The starting design is an antibody Fv set against the plasmid maintenance system killer protein from an unclassified Candidatus Hydrogenedentes bacterium. All structures here are generated by a model, and every effect on binding is predicted from them, not measured.

Target sequence: MHVEFANKTLREFYEDWKKVRRKWGNVVARKYVERINIIKSVRDFEELQLLPGLGVHKLIGDRKGSWAMKLTGQHRLIFSIQQEQFEIVLVEEVSKHYDG

Starting design: VH: DVQLQESGPSLVKPSQTLSLTCSVTGDTSDLDFWSWIRKFPGNRLEYMGFVDHGGGTFYNPSLKSRISITRDTSKNQYYLDLNSVTTEDTATYYCANIEDGYWGQGTLVTVSA VL: DIVLTQSPATLSVTPGNSVSLSCRASQSIGIFLHWYQQKSHESPRLLIKYASFTESGIPSRFSGSGSGTDFTLSINSVETEDFGMYFCQQVLRPPMTFGGGTKLEIK

The two are predicted to dock like this:
């Protein structure tokens, strides 16, 4: 799938993850790159949702229209699907929260 | 570091239920999808199934509802039950977190009369 | 189920030489392939995830490549500690099946 970034900081973190490891730590920074590369390698959103370990789920409330996937137990990648017929992923945020 | 250890009987009679426990120690807050894998004589590996953080499960269709994978998050333990075993279920059983590469040492279970 | 075919079944090598191990999937699995090493009486050790991401603590002589149906594990300058079994696993679609393995042995 094609990937876009909501801002250039998110793009820069993907392109040079070593610059962001102080902000997110090594694990989150490495998983950020891995998740983006996974998104780029799948054919469509349905395939992405089937991958074990990613925890892809739709958000509700204030984040309605966005999706989350697991980076770690405590961190999530927040994204949306643009132009569903073309299935462009817009990377919006790396968020810290607890799934319960 | 995260460590996994399988425990349970090493010998089970045919038609009985094989029951194993995976005990997990260390910081598991970043981990999900706790899997069971078995290795048959002759080095063939079979993916058996998983349980996730929300209690969702996947079971290999080859096991035809003989399998149950459950968890106790308060004990940080994961359980495999395999019903109606035959000698073809003789294998080394592993619990694992596949994405982050944590595996138990494995436990050999022999099914024999 | 997705079938993974590993070749060769056995690979004999003199330490210091380089080798490549093959894994072919019965259908496209994108990059969703993991590589493991298993020595006698040990549990599998994750070497490479998602075709090419070398795990932390794995020596740099190990590398993975490929996508779709054709995957390669490369070991540059094999060391005596590298002998053992190597397995590939597809992680795209449950059940996450394994290949039959390649035995790496001393020539």
């Amino acid at each position: 799938m094609h990937v876009e970034f909501a801002n250039k900081t998110l793009r820069e973190f993907y392109e040079d993850w070593k610059k962001v490891r102080r902000k997110w730590g090594n694990v989150v920074a490495r998983k950020y790159v891995e998740r983006i590369n996974i998104i780029k390698s799948v054919r469509d959103f349905e395939e992405l949702q089937l991958l074990p370990g990613l925890g892809v789920h739709k958000l509700i409330g204030d984040r309605k229209g966005s999706w989350a996937m697991k980076l770690t137990g405590q961190h999530r990648l927040i994204f949306s699907i643009q132009q569903e017929q073309f299935e462009i992923v817009l990377v919006e945020e790396v968020s810290k929260h607890y799934d319960g | 570091d995260v460590q996994l250890q399988e425990s349970g009987p090493s010998l089970v009679k045919p038609s009985q239920t094989l029951s194993l426990t995976c005990s997990v120690t260390g910081d598991t807050s970043d981990l999900d999808f706790w899997s069971w894998i078995r290795k048959f004589p002759g080095n063939r590996l079979e993916y058996m199934g998983f349980v996730d953080h929300g209690g969702g499960t996947f079971y290999n269709p080859s096991l035809k509802s003989r399998i149950s994978i459950t968890r106790d998050t308060s004990k940080n333990q994961y359980y495999l039950d395999l019903n109606s075993v035959t000698t073809e279920d003789t294998a080394t059983y592993y619990c694992a977190n596949i994405e982050d590469g944590y595996w138990g040492q494995g436990t050999l279970v022999t099914v024999s009369a | 189920d997705i079938v993974l075919t590993q070749s060769p079944a056995t690979l004999s090598v003199t330490p210091g030489n380089s080798v490549s191990l093959s894994c072919r999937a019965s259908q496209s699995i994108g990059i969703f392939l993991h590589w493991y090493q298993q020595k006698s009486h040990e549990s599998p050790r994750l070497l490479i995830k998602y075709a090419s991401f070398t795990e932390s603590g794995i020596p740099s002589r190990f590398s993975g490549s490929g996508s779709g149906t054709d995957f390669t594990l490369s070991i540059n300058s094999v060391e005596t500690e590298d002998f053992g079994m190597y397995f590939c696993q597809q992680v795209l679609r449950p059940p996450m099946t394994f290949g039959g393995g390649t035995k790496l042995e001393i020539k």

Binder residues are labelled HC (heavy chain) or LC (light chain) and numbered sequentially along each chain; unlabelled residues belong to the target. The LC lies along the target helix running from R30 to S41 and reaches E47 and L51. The first two HC loops meet P52, G53, K70 and T72, while the third forms salt bridges with K31 and R35. Each design is made from, and compared with, the best so far, called the parent.

The first design carries LC V91I, in CDR-L3, where valine only grazes L51 and P52. With it in place, the target is predicted to be engaged less well than by the parent. Isoleucine grazes the same two residues, so the contacts leave the loss unexplained. Valine stays.

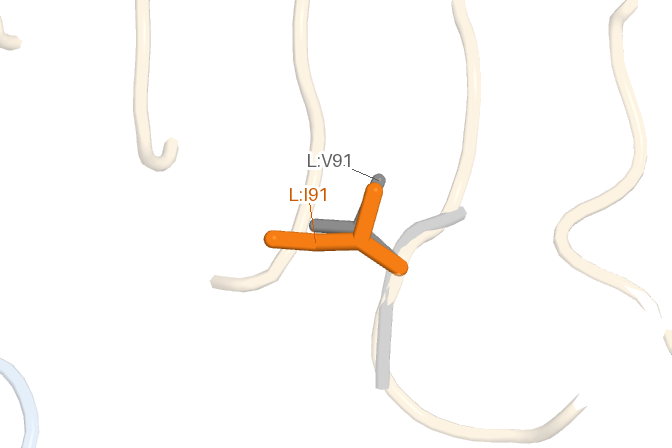
LC V91I, with the old side chain gray and the new one orange; target residues, blue in these close-ups, are too distant to appear here. In every panel, a dashed line is a polar contact in that particular model; the text goes by what most predictions agree on, which may be fewer bonds.

The next design combines HC D100G, LC I31K and LC S56G. HC D100 in CDR-H3 forms a salt bridge with K31, LC I31 in CDR-L1 rests on I38 and S41, and LC S56 has no stable contact. Together the replacements are expected to lower affinity sharply, and they are discarded. The model cannot place this binder reliably. Losing a charge pair and putting lysine against nonpolar I38 are both plausible costs, but neither is isolated.

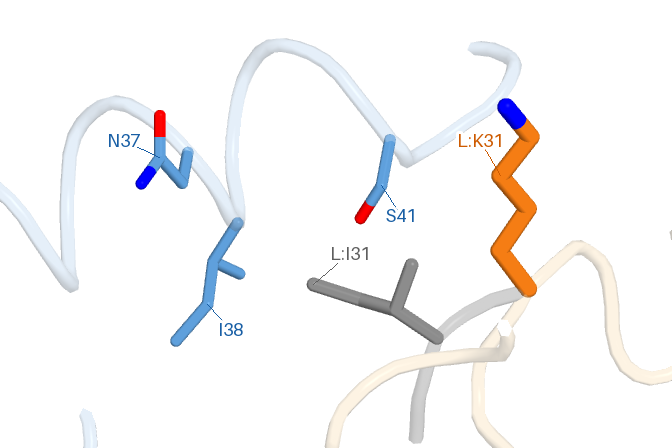
LC I31K with target residues N37, I38 and S41.

HC E99D shortens a CDR-H3 glutamate that pairs with K31 and R35 but also lies near the like-charged E34. By the model's reckoning, this variant is a weaker binder than the parent, which stands. Its binding geometry is uncertain. Aspartate may keep the drawbacks of a charge here while reaching its partners less easily.

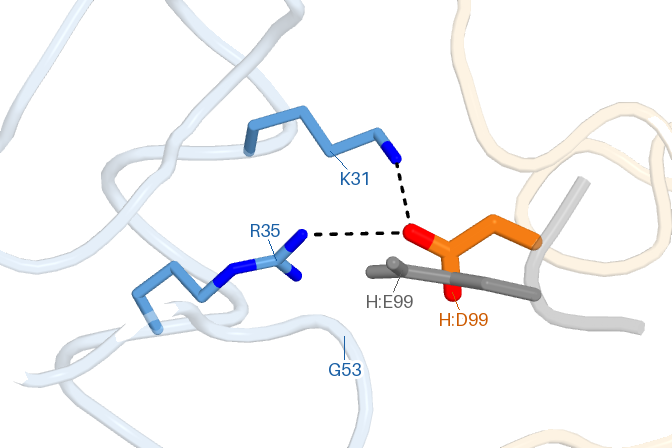
HC E99D with target residues K31, R35 and G53.

LC F53Y adds a hydroxyl to a CDR-L2 ring that lies against E34 and N37. It can be thought of as a predicted downgrade to binding, and is dropped. No dependable pose emerges, though one possibility is that the ring's place on the helix leaves little room for additions.

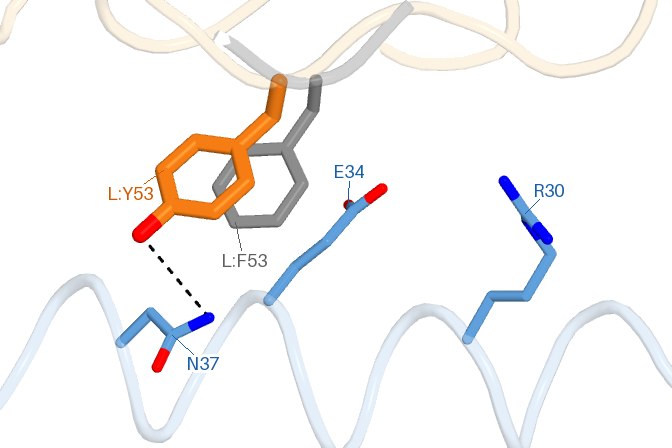
LC F53Y with target residues R30, E34 and N37.

Another design joins HC E99D and LC F53Y, at the same charged and helix-facing sites, to HC H53F, where the CDR-H2 histidine just brushes the target's D99. With all three in place, predicted engagement is far poorer than the parent's, and none is kept. The pose is again unresolved. Two individually unfavorable replacements may be compounding, and the share of HC H53F is unknown.

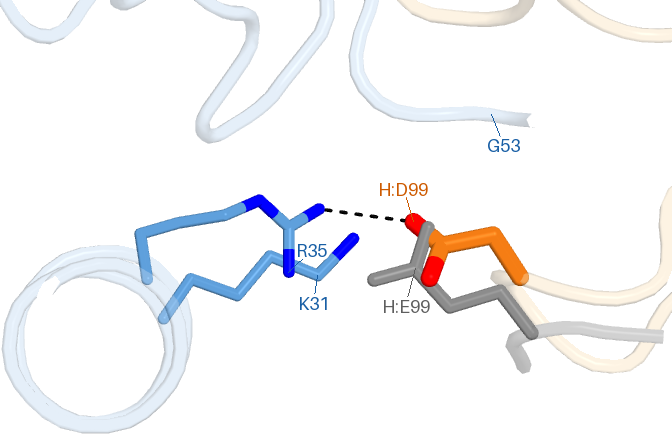
HC E99D, within the triple replacement, with target residues K31, R35 and G53.

LC G30Y installs a large side chain at a CDR-L1 position that has no lasting target contact. It is expected to leave affinity about the same, so the parent is retained. Tyrosine packs against S41, V42 and E47 and hydrogen-bonds to E47, while LC F32 loses touch with V42. The two rings may compete for one surface, offsetting the gain.

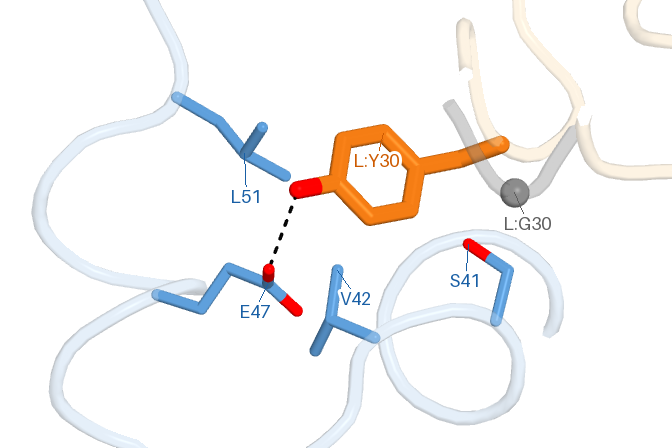
LC G30Y with target residues S41, V42, E47 and L51.

LC G30Y is next combined with HC D30E and LC F32L. HC D30 in CDR-H1 touches T72 and hydrogen-bonds to the G73 backbone, and LC F32 covers I38, V42 and L51. The model rates this variant a stronger binder, and it becomes the parent. HC E30 packs on T72 and G73 without that hydrogen bond. LC L32 keeps I38 and L51, while LC Y30 covers S41, V42 and R43 and bonds to E47. The smaller leucine may make room for tyrosine, although the gain belongs to the set as a whole.

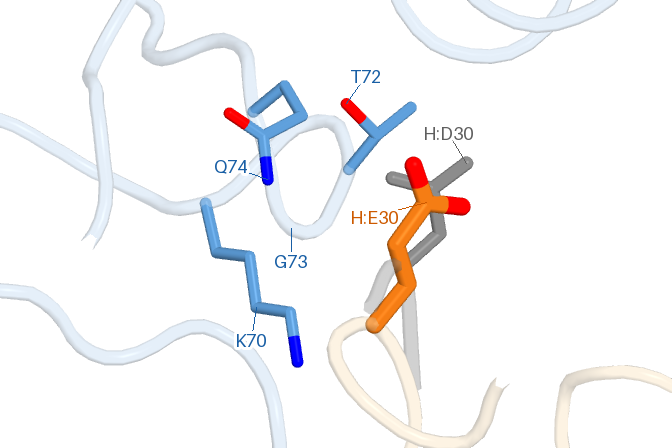
HC D30E with target residues K70, T72, G73 and Q74.

The following design carries HC E99V, LC T54L and LC M96L. In this parent, HC E99 pairs with R35 and lies near E34, LC T54 hydrogen-bonds through its backbone to R30, and LC M96 has no consistent contact. The set amounts to a predicted downgrade and is rejected. HC V99 skims G53, LC L96 skims P52, and LC L54 preserves the backbone bond. These contacts do not identify which replacement is costly.

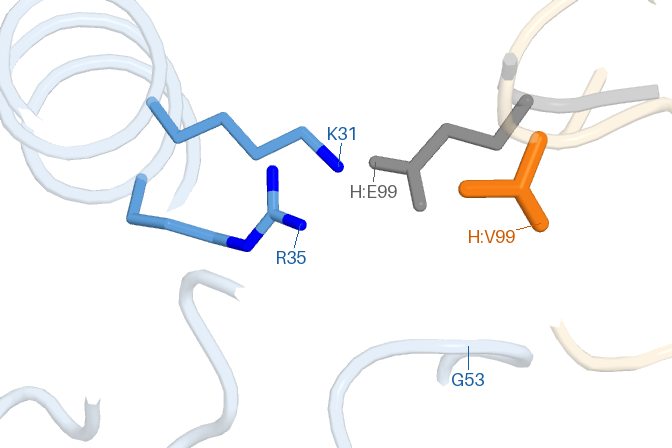
HC E99V, within the triple replacement, with target residues K31, R35 and G53.

HC F33P replaces a CDR-H1 ring that sits on P52 and G53. With proline in place, the target is modelled as better engaged, and this design becomes the parent. Proline makes only light contact with G53, so added packing cannot account for the gain. It may stiffen the binder's loop or relieve crowding against the target's.

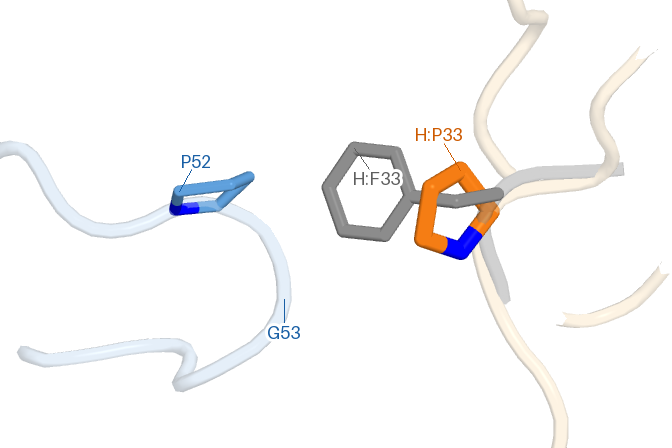
HC F33P with target residues P52 and G53.

LC R93M removes the charge from a CDR-L3 residue that only just reaches E47. It is expected to reduce affinity greatly, and arginine is kept. Methionine finds no stable partner, LC Y30 loses R43, and LC K49 no longer packs on E34. The effect is larger than so faint a contact would suggest; attraction between arginine and E47 may help to position the whole LC.

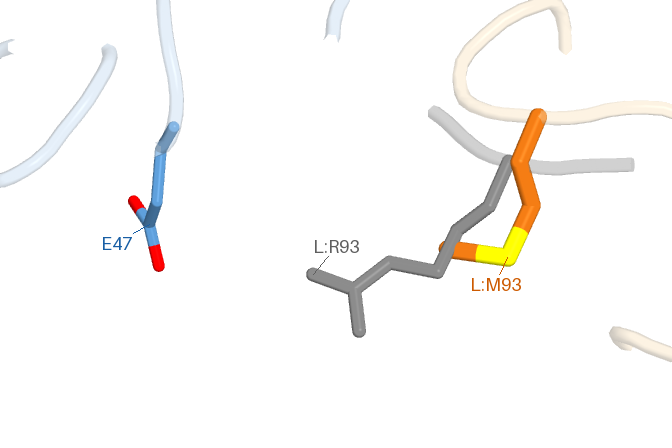
LC R93M with target residue E47.

LC F53W enlarges the ring that now lies on V33, E34 and N37. By the model's reckoning, the variant binds more weakly than the parent, and it is set aside. Tryptophan packs on W17, R30 and V33 instead, the LC T54 backbone bond to R30 disappears, and LC K49 comes near the like-charged R30. As with tyrosine, a group larger than phenylalanine seems to fit poorly.

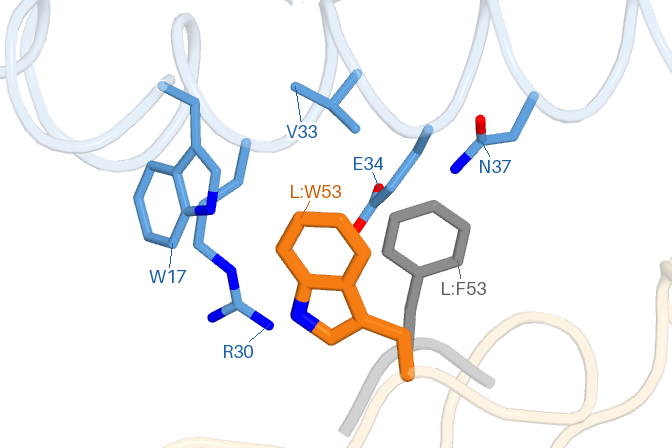
LC F53W with target residues W17, R30, V33, E34 and N37.

LC Y30F removes the hydroxyl from the tyrosine that spans S41, V42, R43 and E47 and hydrogen-bonds to E47. This is a predicted step down in binding, so tyrosine remains. Phenylalanine contacts V42, E47 and L51 but cannot make the hydrogen bond. The LC T54 bond to R30 is also lost, although HC E30 gains one to H75. The hydroxyl probably anchors the ring in its favored position.

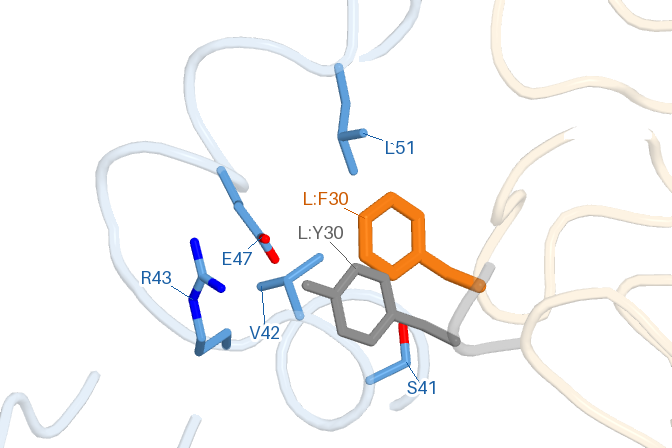
LC Y30F with target residues S41, V42, R43, E47 and L51.

HC E99V is now made alone, replacing the glutamate that pairs with R35 close to E34. With valine in place, predicted engagement improves, giving a new parent. Valine packs on G53, and LC M96 gains contact with P52. Relief of repulsion from E34, together with this packing, apparently outweighs the lost salt bridge; aspartate, by contrast, retains the charge.

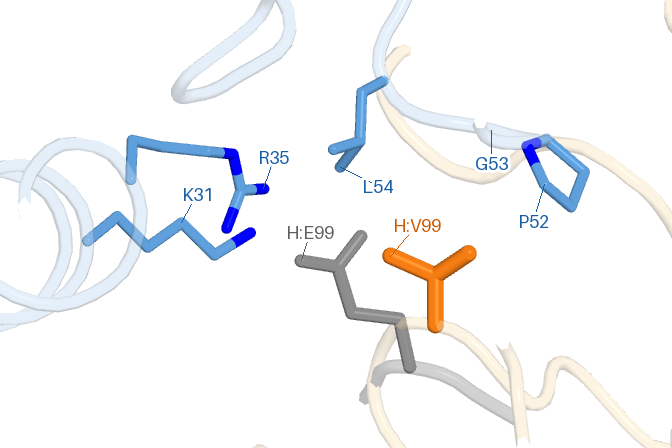
HC E99V with target residues K31, R35, P52, G53 and L54.

LC T54L, also made alone, alters the CDR-L2 residue whose backbone bonds to R30. It is expected to leave affinity intact, and the parent is unchanged. The bond persists, as suits an interaction that needs no particular side chain. This casts suspicion on LC M96L in the earlier trio, though that replacement is not isolated and the parent has since changed.

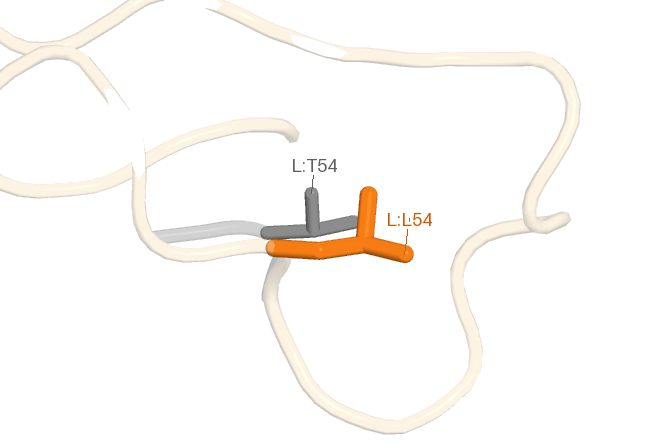
LC T54L, with no target residue near enough to be drawn.

HC D100Y exchanges the aspartate paired with K31 for a bulky, uncharged ring. The model makes this variant a much weaker binder than the parent, and it is not adopted. No reliable pose is found. Both designs lacking this aspartate fare very poorly, suggesting that its salt bridge is an important anchor.

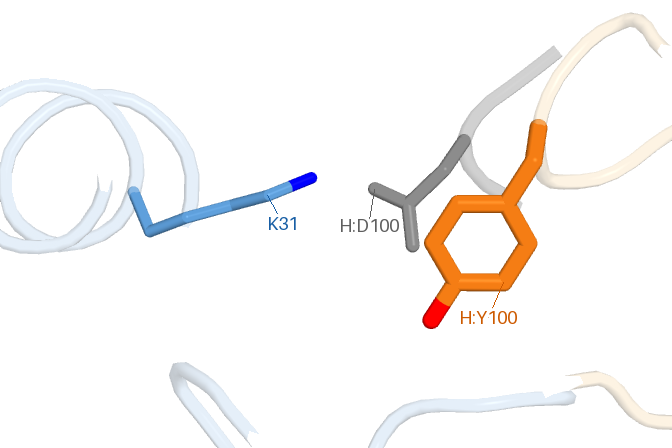
HC D100Y with target residue K31.

LC L32F restores the original ring where leucine touches I38 and L51. It counts as a predicted downgrade, and leucine is retained. Phenylalanine regains V42, but LC I31 loses N37, LC F53 loses V33, and LC K49 approaches the like-charged K31. Beside LC Y30, the larger residue probably shifts the LC on the helix, which supports a role for leucine in the earlier gain.

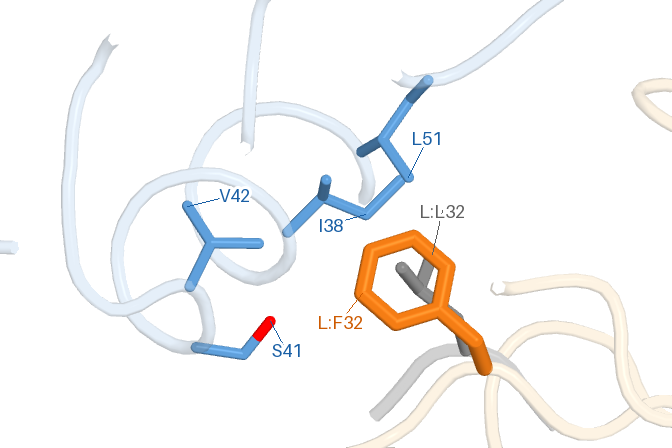
LC L32F with target residues I38, S41, V42 and L51.

The best design overall carries HC D30E, HC F33P, HC E99V, LC G30Y and LC F32L. It is predicted to bind far better than the starting design, with a confidently modelled interface in which LC R93 forms a salt bridge with E47.

Final design: VH: DVQLQESGPSLVKPSQTLSLTCSVTGDTSELDPWSWIRKFPGNRLEYMGFVDHGGGTFYNPSLKSRISITRDTSKNQYYLDLNSVTTEDTATYYCANIVDGYWGQGTLVTVSA VL: DIVLTQSPATLSVTPGNSVSLSCRASQSIYILLHWYQQKSHESPRLLIKYASFTESGIPSRFSGSGSGTDFTLSINSVETEDFGMYFCQQVLRPPMTFGGGTKLEIK

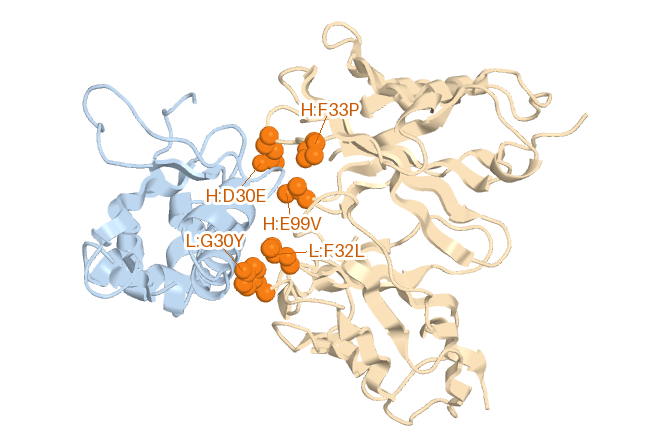
The final complex, with the target pale blue, the binder pale orange and the side chains that differ from the start as orange spheres.

For this target, the predictions favor two charged anchors: aspartate at HC 100 for K31, and arginine at LC 93 for E47. They also favor tyrosine at LC 30, covering S41 to R43 and hydrogen-bonding to E47, with the compact leucine at LC 32 on I38 and L51. Along the helix, phenylalanine is preferred at LC 53, accompanied by LC I31, LC Y50 and the LC K49 salt bridge to E34, while LC 54 accepts either threonine or leucine. Near P52 and G53, modest nonpolar residues do best: proline at HC 33 and valine at HC 99 and LC 91. The changes to avoid are neutralizing either anchor, removing the LC Y30 hydroxyl, adding bulk at LC 32, LC 53 or LC 91, and placing an acid at HC 99 beside E34.